# Side-chain changes in a nanobody against the OCT domain of GTPase Obg

The binder covers a surface formed by a helix, neighbouring strands and adjoining loops on the OCT domain of GTPase Obg from Desulfitobacterium hafniense. Aromatic and aliphatic side chains lie there among several acidic ones. The binder is a 121-residue nanobody that makes contact through all three of its CDR loops.

Target sequence: TQASAPHRFELTREGDFFVVSGKEVEKHVQMTMFDREDGLYRFQNILKAMGIERALLDEGIKVGDKVRIAGIEFEWEE

Starting binder sequence: QVQLQESGGGLVQAGGSLRLSCTYSGQTLNIFALGWFRQAPGKERETVATINSFNGSTQYADAVKGRFTISRDNAKDTVYLEMNSLKPEDTAVYYCASLNINSRNGEYDNWGQGTQVTVSS

The two are predicted to dock like this:
Amino acid sequence: TQASAPHRFELTREGDFFVVSGKEVEKHVQMTMFDREDGLYRFQNILKAMGIERALLDEGIKVGDKVRIAGIEFEWEE
Amino acid sequence: QVQLQESGGGLVQAGGSLRLSCTYSGQTLNIFALGWFRQAPGKERETVATINSFNGSTQYADAVKGRFTISRDNAKDTVYLEMNSLKPEDTAVYYCASLNINSRNGEYDNWGQGTQVTVSS
């Protein structure tokens, strides 16, 4: 166990990508219904609730940078 | 942005078949889903079929289930709509559209110009 707090996800860099990984992230993404309009909303809310969005911003992510979260790749906006 | 261009529309007799193609380009990494939509004169645009770009899941309007098939060829950056057993009520302008993974309102936000499908009785 970690001395301070458990990590809910890991944030690393691979080539041009900010990479977010971990079993909890993968479980939440798998539970999201991506083929429905509300599935996208749920995905976005997971990123906020788990602190992933904040962690990416703290690591210096900018609009146009590439992100891989639980195997889902996209370009960062906003 | 994502740019989309439909092709393959035309005139076909009832009971016939047609395949629509839609090529997409630009920020294609951000495509969460692709879809075919249609609008007949005087009617609201309606969803025909959608496909999720990450897991390949599909959805179909009840009116086209069993007759239409959406599919995707990632090597060609193309999404298809195979339409079989066509009926006059399938007559419409068909649009290809994409849903951006960053979309805040969950609405398809990039649209092609449309292709006319006319089914004669």

All structures and changes in binding described here are predicted, not measured. Numbering is sequential along each chain and follows no antibody scheme. Residues belong to the binder unless marked as the target's. Each candidate is built on and compared with the parent, the best design so far, which is replaced only where stated.

## 1. N30H/F32Y/G106A

If the binder is given N30H/F32Y/G106A, it is predicted to bind the target far worse. In the parent's CDR1, N30 hydrogen-bonds to target E77 and the backbone of target E75, while F32 rests against target F34 and L40. G106, in CDR3, has no steady contact. The candidate cannot be placed reliably. Disrupted hydrogen bonds or a hydroxyl in a nonpolar site could be responsible, but the changes cannot be separated.

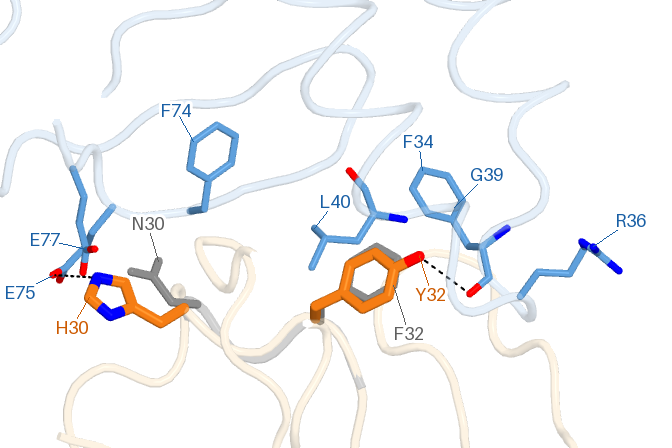
F32Y and N30H near target F34, L40, E75 and E77, with old side chains in gray, new ones in orange and target residues in blue. In every panel, a dashed line is a polar contact in that particular model; some don't hold up in repeat predictions, and the text doesn't count them.

## 2. L99W

L99W lowers the predicted affinity. L99, in CDR3, lies against L40 of the target helix, and with tryptophan there the binding geometry becomes uncertain. The indole may be too bulky for this leucine-to-leucine contact.

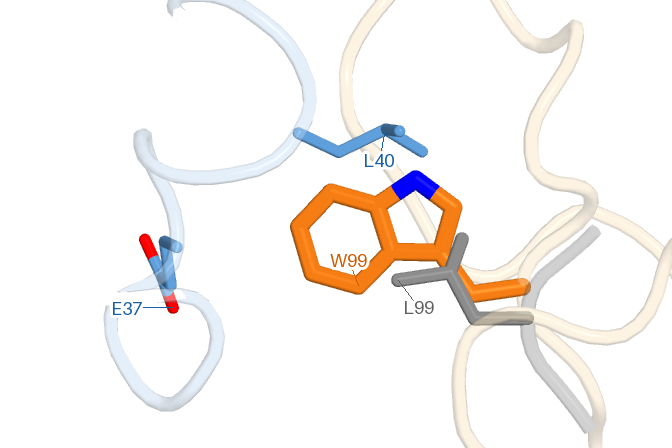
L99W beside target E37 and L40.

## 3. R104N

In prediction, R104N is a neutral change. R104, in CDR3, only grazes target E78, and asparagine makes no lasting contact. The positive charge seems to contribute little in this parent, which keeps its arginine.

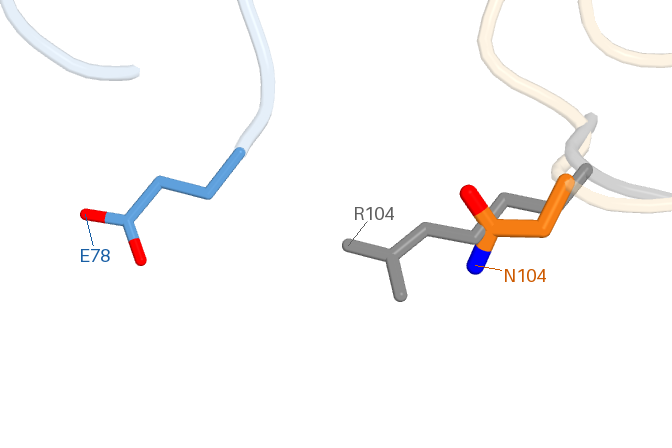
R104N beside target E78.

## 4. L29Q/N30R/N102F

The complex bearing L29Q/N30R/N102F is predicted to be much looser than the parent's. L29, in CDR1, normally lies on target E73 and F74. N30 and the CDR3 residue N102 both hydrogen-bond to the backbone of target E75. No dependable binding mode emerges. Altering three contacts along one strand may remove too much support, though no single change can be blamed.

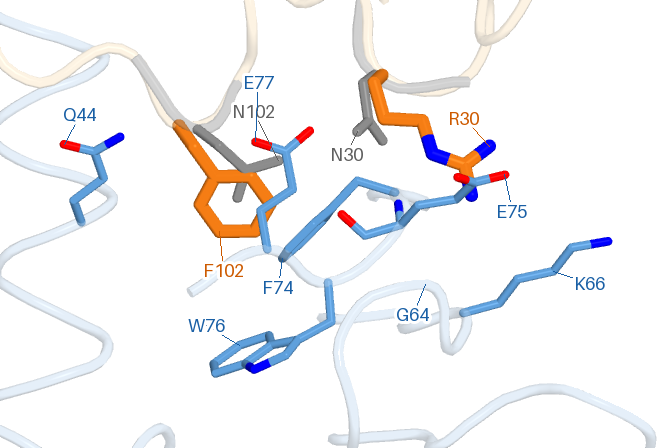
N102F and N30R near target F74, E75, W76 and E77, with the candidate laid onto the parent's pose.

## 5. L99R/S103D

Given L99R/S103D, the binder is expected to bind far worse. The parent has L99 against target L40 and a hydrogen bond from the backbone of S103 to target Q44, whereas the candidate has no well-defined position. Placing two charges at uncharged contacts plausibly carries a desolvation cost.

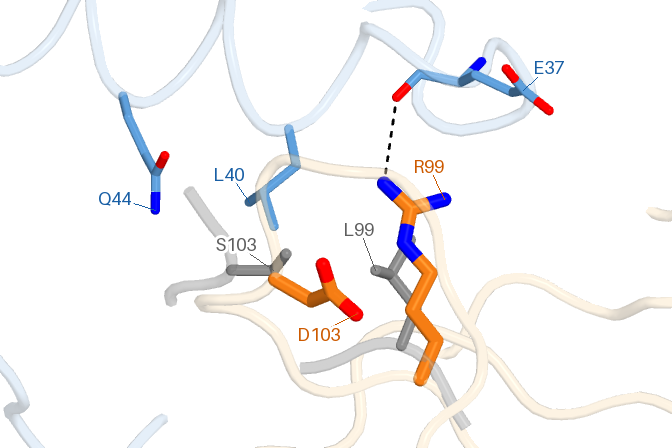
L99R and S103D near target E37, L40 and Q44.

## 6. I101F

I101F reduces the computed affinity. I101, in CDR3, bridges target F43 in the helix and target F74 in the strand, and its backbone hydrogen-bonds to target Q44. With phenylalanine the placement is unreliable, suggesting that a rigid ring fits this space poorly.

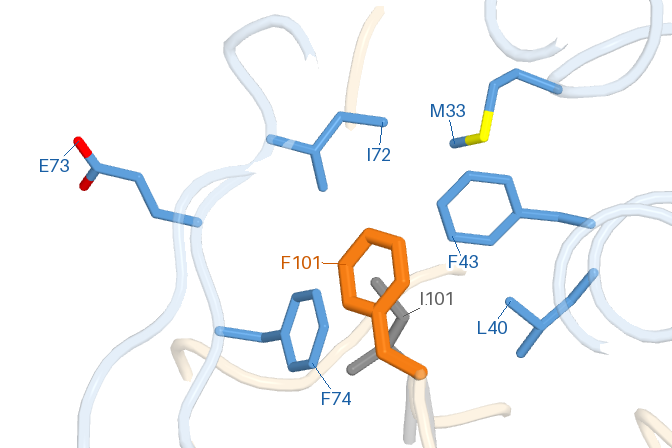
I101F among target L40, F43, I72 and F74.

## 7. F54G

F54G is a predicted setback. F54, in CDR2, covers target I72, and the glycine candidate finds no clear binding orientation. Removing the ring probably sacrifices hydrophobic contact and may also loosen the loop.

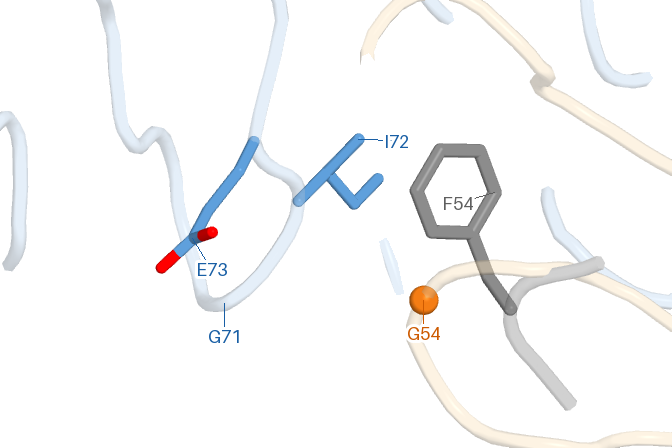
F54G beside target G71, I72 and E73.

## 8. L99F

The complex with L99F is expected to be looser than the parent's. Phenylalanine keeps the contact with target L40 nonpolar in principle, yet no trustworthy arrangement results. Hydrophobicity alone appears insufficient here.

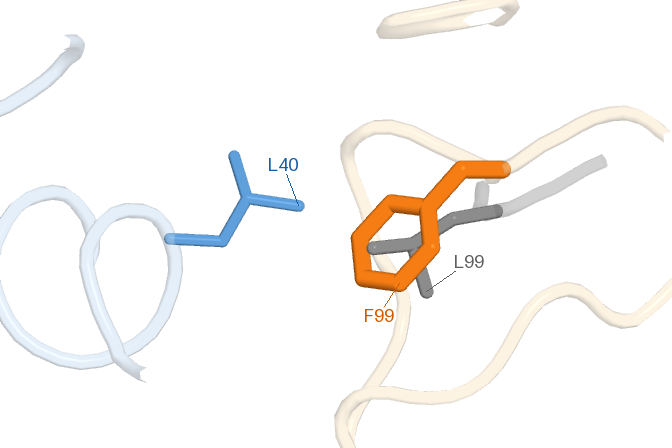
L99F beside target L40.

## 9. L99Y

With L99Y, the binder is predicted to bind worse. The leucine contact with target L40 again gives way to an uncertain pose. All three aromatic replacements fall behind, which suggests that the site suits leucine's smaller, branched shape.

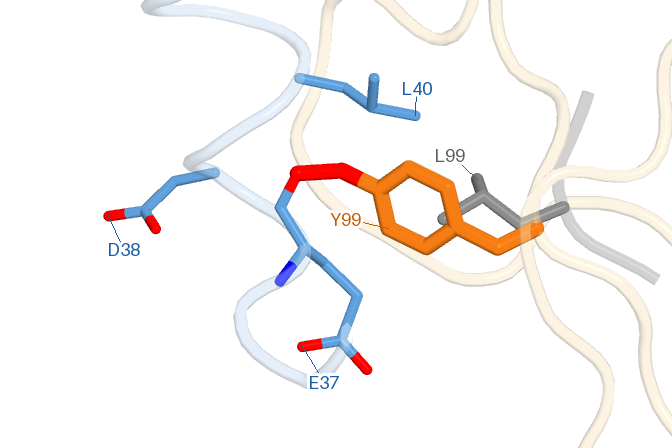
L99Y near target E37, D38 and L40.

## 10. F54Y/N102F

F54Y/N102F raises the predicted affinity, and this candidate becomes the parent. Y54 keeps the contact with target I72. F102 gives up the hydrogen bond to the backbone of target E75 but extends its packing from target E77 to target F74 and W76. That added aromatic contact may explain the gain, although neither change is tested alone. The result also shows that N102F, present in candidate 4, can be accommodated.

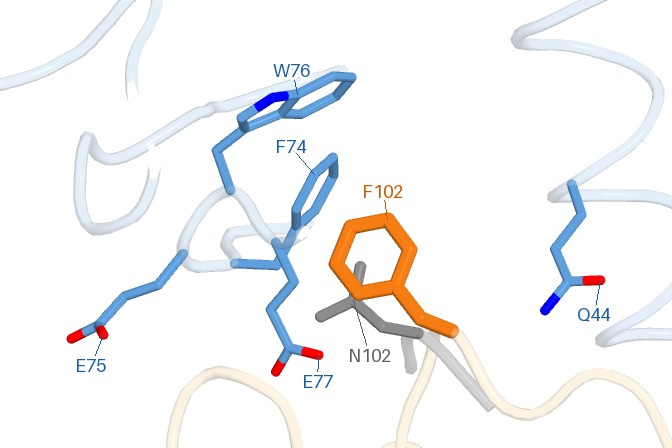
N102F near target F74, E75, W76 and E77.

## 11. N30Y/Y54W/N100R

N30Y/Y54W/N100R amounts to a large predicted setback. In the parent, N30 bonds to target E77 and the backbone of target E75, Y54 covers target I72, and N100 in CDR3 also bonds to target E77. The candidate's position is unresolved. Every candidate replacing N30 has fared much worse, hinting that its small amide matters, but each carries other changes too.

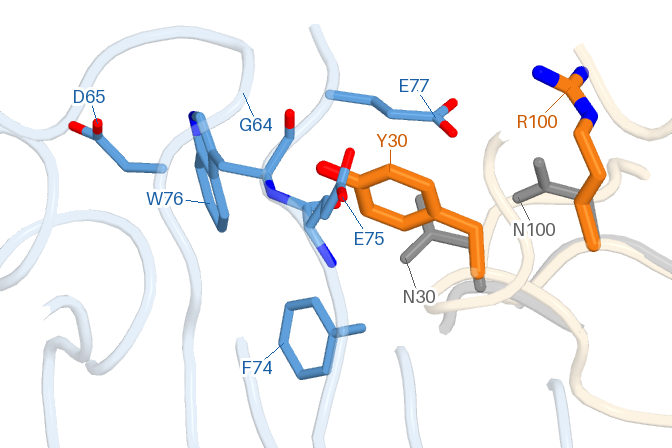
N30Y and N100R near target F74, E75 and E77, with the candidate laid onto the parent's pose.

## 12. S57K/N100R/N105Y

The modelled complex carrying S57K/N100R/N105Y is likely looser than the parent's. K57, in CDR2, touches target D35 as serine does. R100 turns a hydrogen bond with target E77 into a salt bridge, and position 105 in CDR3 stays without steady contact. These contacts do not explain the loss, but they show that a new salt bridge does not guarantee a better design.

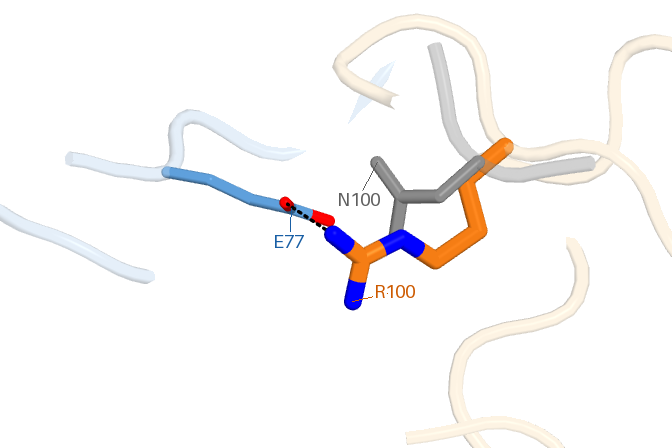
N100R beside target E77.

## 13. S57R

If the binder receives S57R, it is expected to bind about as well as before. Serine sits against target D35, while arginine only brushes target F34 and D35. The nearby acid yields no salt bridge, and S57 stays.

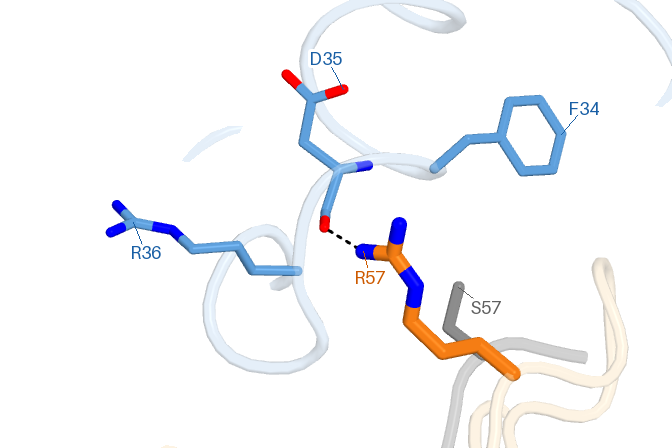
S57R near target F34, D35 and R36.

## 14. N52E/S57T

N52E/S57T lowers the modelled affinity. N52, in CDR2, touches target F34 and hydrogen-bonds to its backbone. E52 keeps only the packing, while T57 still meets target D35. The lost bond, or a negative charge near an acidic loop, may account for the decline, though threonine could contribute.

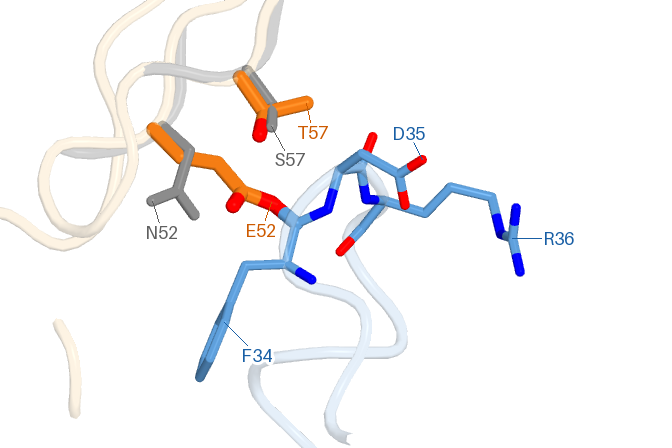
N52E and S57T near target F34, D35 and R36.

## 15. I101L/F102Q

The predicted result of I101L/F102Q is a setback. L101 retains isoleucine's contacts with target F43, F74 and Q44. Q102 gains a hydrogen bond to the backbone of target E77 but loses target W76. Elsewhere, F32 leaves target F34, N52 loses its bond to that residue's backbone, and S57 leaves target D35. The pair may shift the binder away from this target loop.

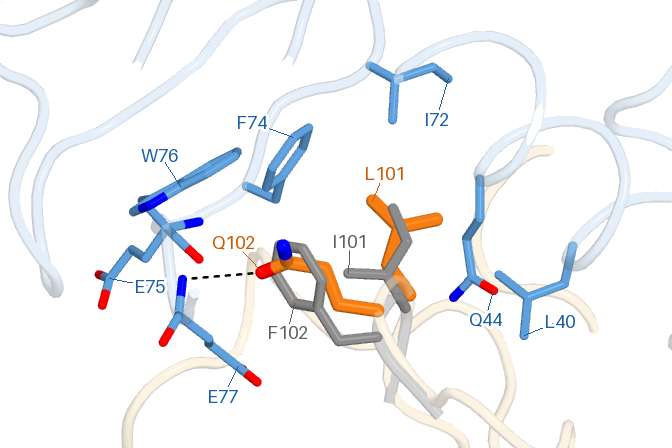
F102Q and I101L near target Q44, F74, W76 and E77.

## 16. L29F/F102H/G106S

The complex with L29F/F102H/G106S is predicted to be tighter than the parent's, and all three changes are carried forward. F29 keeps leucine's contacts with target E73, F74 and E75 and adds target F17 and K66. H102 loses target W76 but restores the hydrogen bond to the backbone of target E75. Position 106 remains marginal, now skimming target L40 and Y41 instead of target E37.

Y54 also gains a bond to the backbone of target E73, while N52 and N100 lose their hydrogen bonds. Broader engagement of the strands may outweigh those losses, but the credit cannot be divided.

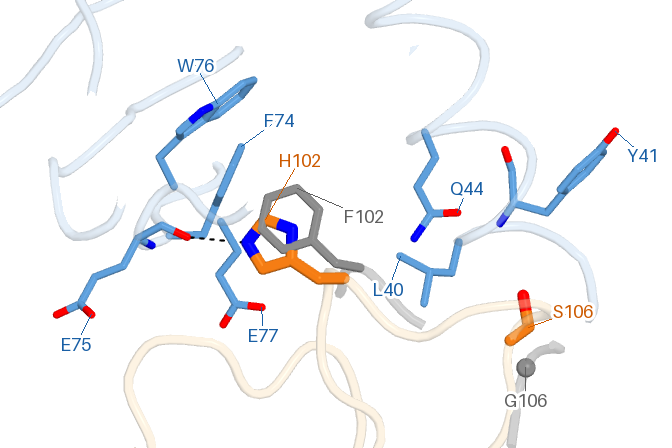
F102H and G106S near target L40, Y41, F74, E75 and E77.

## 17. F32W

Given F32W, the binder is expected to bind better, and this candidate becomes the parent. F32 reaches only target L40 in the preceding design, whereas W32 contacts target F34, L40 and F43. The gain belongs to this single change, probably because the larger indole fills the hydrophobic site between loop and helix more completely.

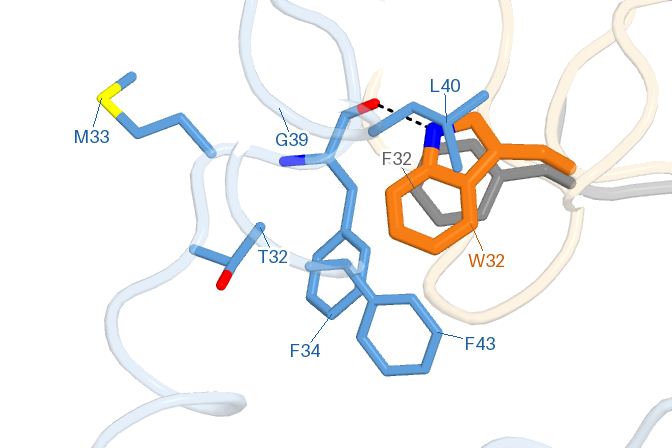
F32W among target F34, G39, L40 and F43.

## 18. F29M

F29M leaves the predicted affinity about the same. Methionine preserves the contacts with target F17, E73, F74 and E75 and also touches target K66. Nonpolar reach may matter more here than aromaticity. F29 is retained.

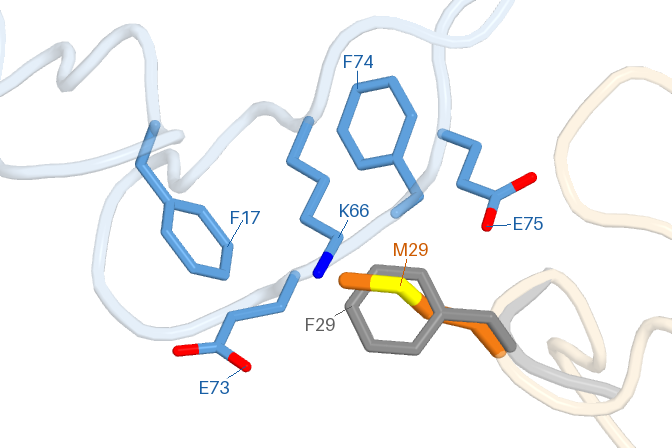
F29M near target F17, K66, E73, F74 and E75.

## 19. F29L/W32F/H102F

F29L/W32F/H102F is a computed setback. L29 loses target F17 and E75, and F32 meets target G39 and L40 but loses target F34 and F43. F102 trades the bond to the backbone of target E75 for contact with target W76. New hydrogen bonds from Q27 to target E77 and from S106 to the backbone of target Y41 evidently do not compensate. The decline agrees with the isolated benefit of W32, although all three reversions may contribute.

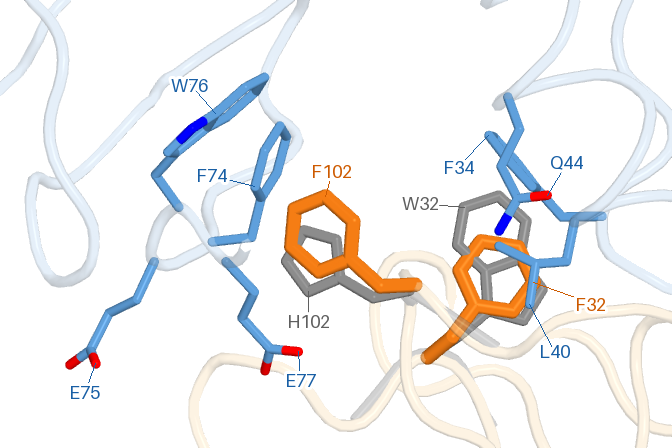
H102F and W32F near target F34, L40, F74 and W76.

## What the predictions favor

The best design is candidate 17, which carries L29F/F32W/F54Y/N102H/G106S relative to the start. It is predicted to bind far better than the starting nanobody, with a confidently modelled interface.

Final binder sequence: QVQLQESGGGLVQAGGSLRLSCTYSGQTFNIWALGWFRQAPGKERETVATINSYNGSTQYADAVKGRFTISRDNAKDTVYLEMNSLKPEDTAVYYCASLNIHSRNSEYDNWGQGTQVTVSS

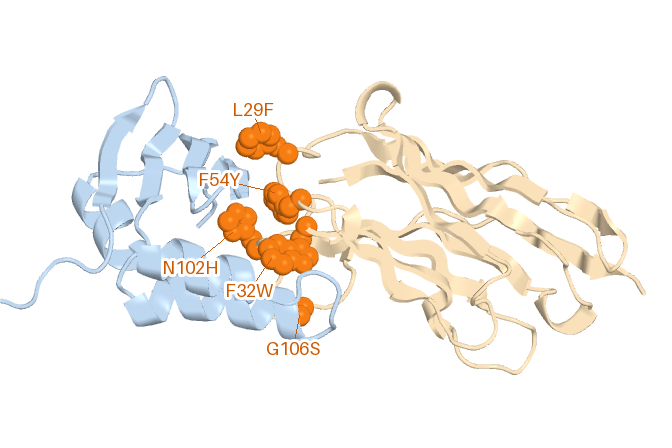
The whole final complex, with the target in pale blue, the binder in pale orange and side chains that differ from the start as orange spheres.

On the target's hydrophobic patch, the predictions favor side chains sized to each site. Tryptophan at 32 spans target F34, L40 and F43, and is the only gain traced to one change. Leucine at 99 suits target L40, and isoleucine at 101 fits between target F43 and F74.

Along the target's strands, they favor phenylalanine or methionine at 29 and a ring at 54 over target I72. The best design also hydrogen-bonds to the target backbone through N30, Y54 and H102, and to target Q44 through its own backbone at 101 and 103.

The predictions argue against aromatics at 99, phenylalanine at 101 and glycine at 54. Replacing N30 or N52 looks risky, though that evidence comes only from combined changes. Despite the target's acidic residues, no candidate adding arginine or lysine improves predicted binding.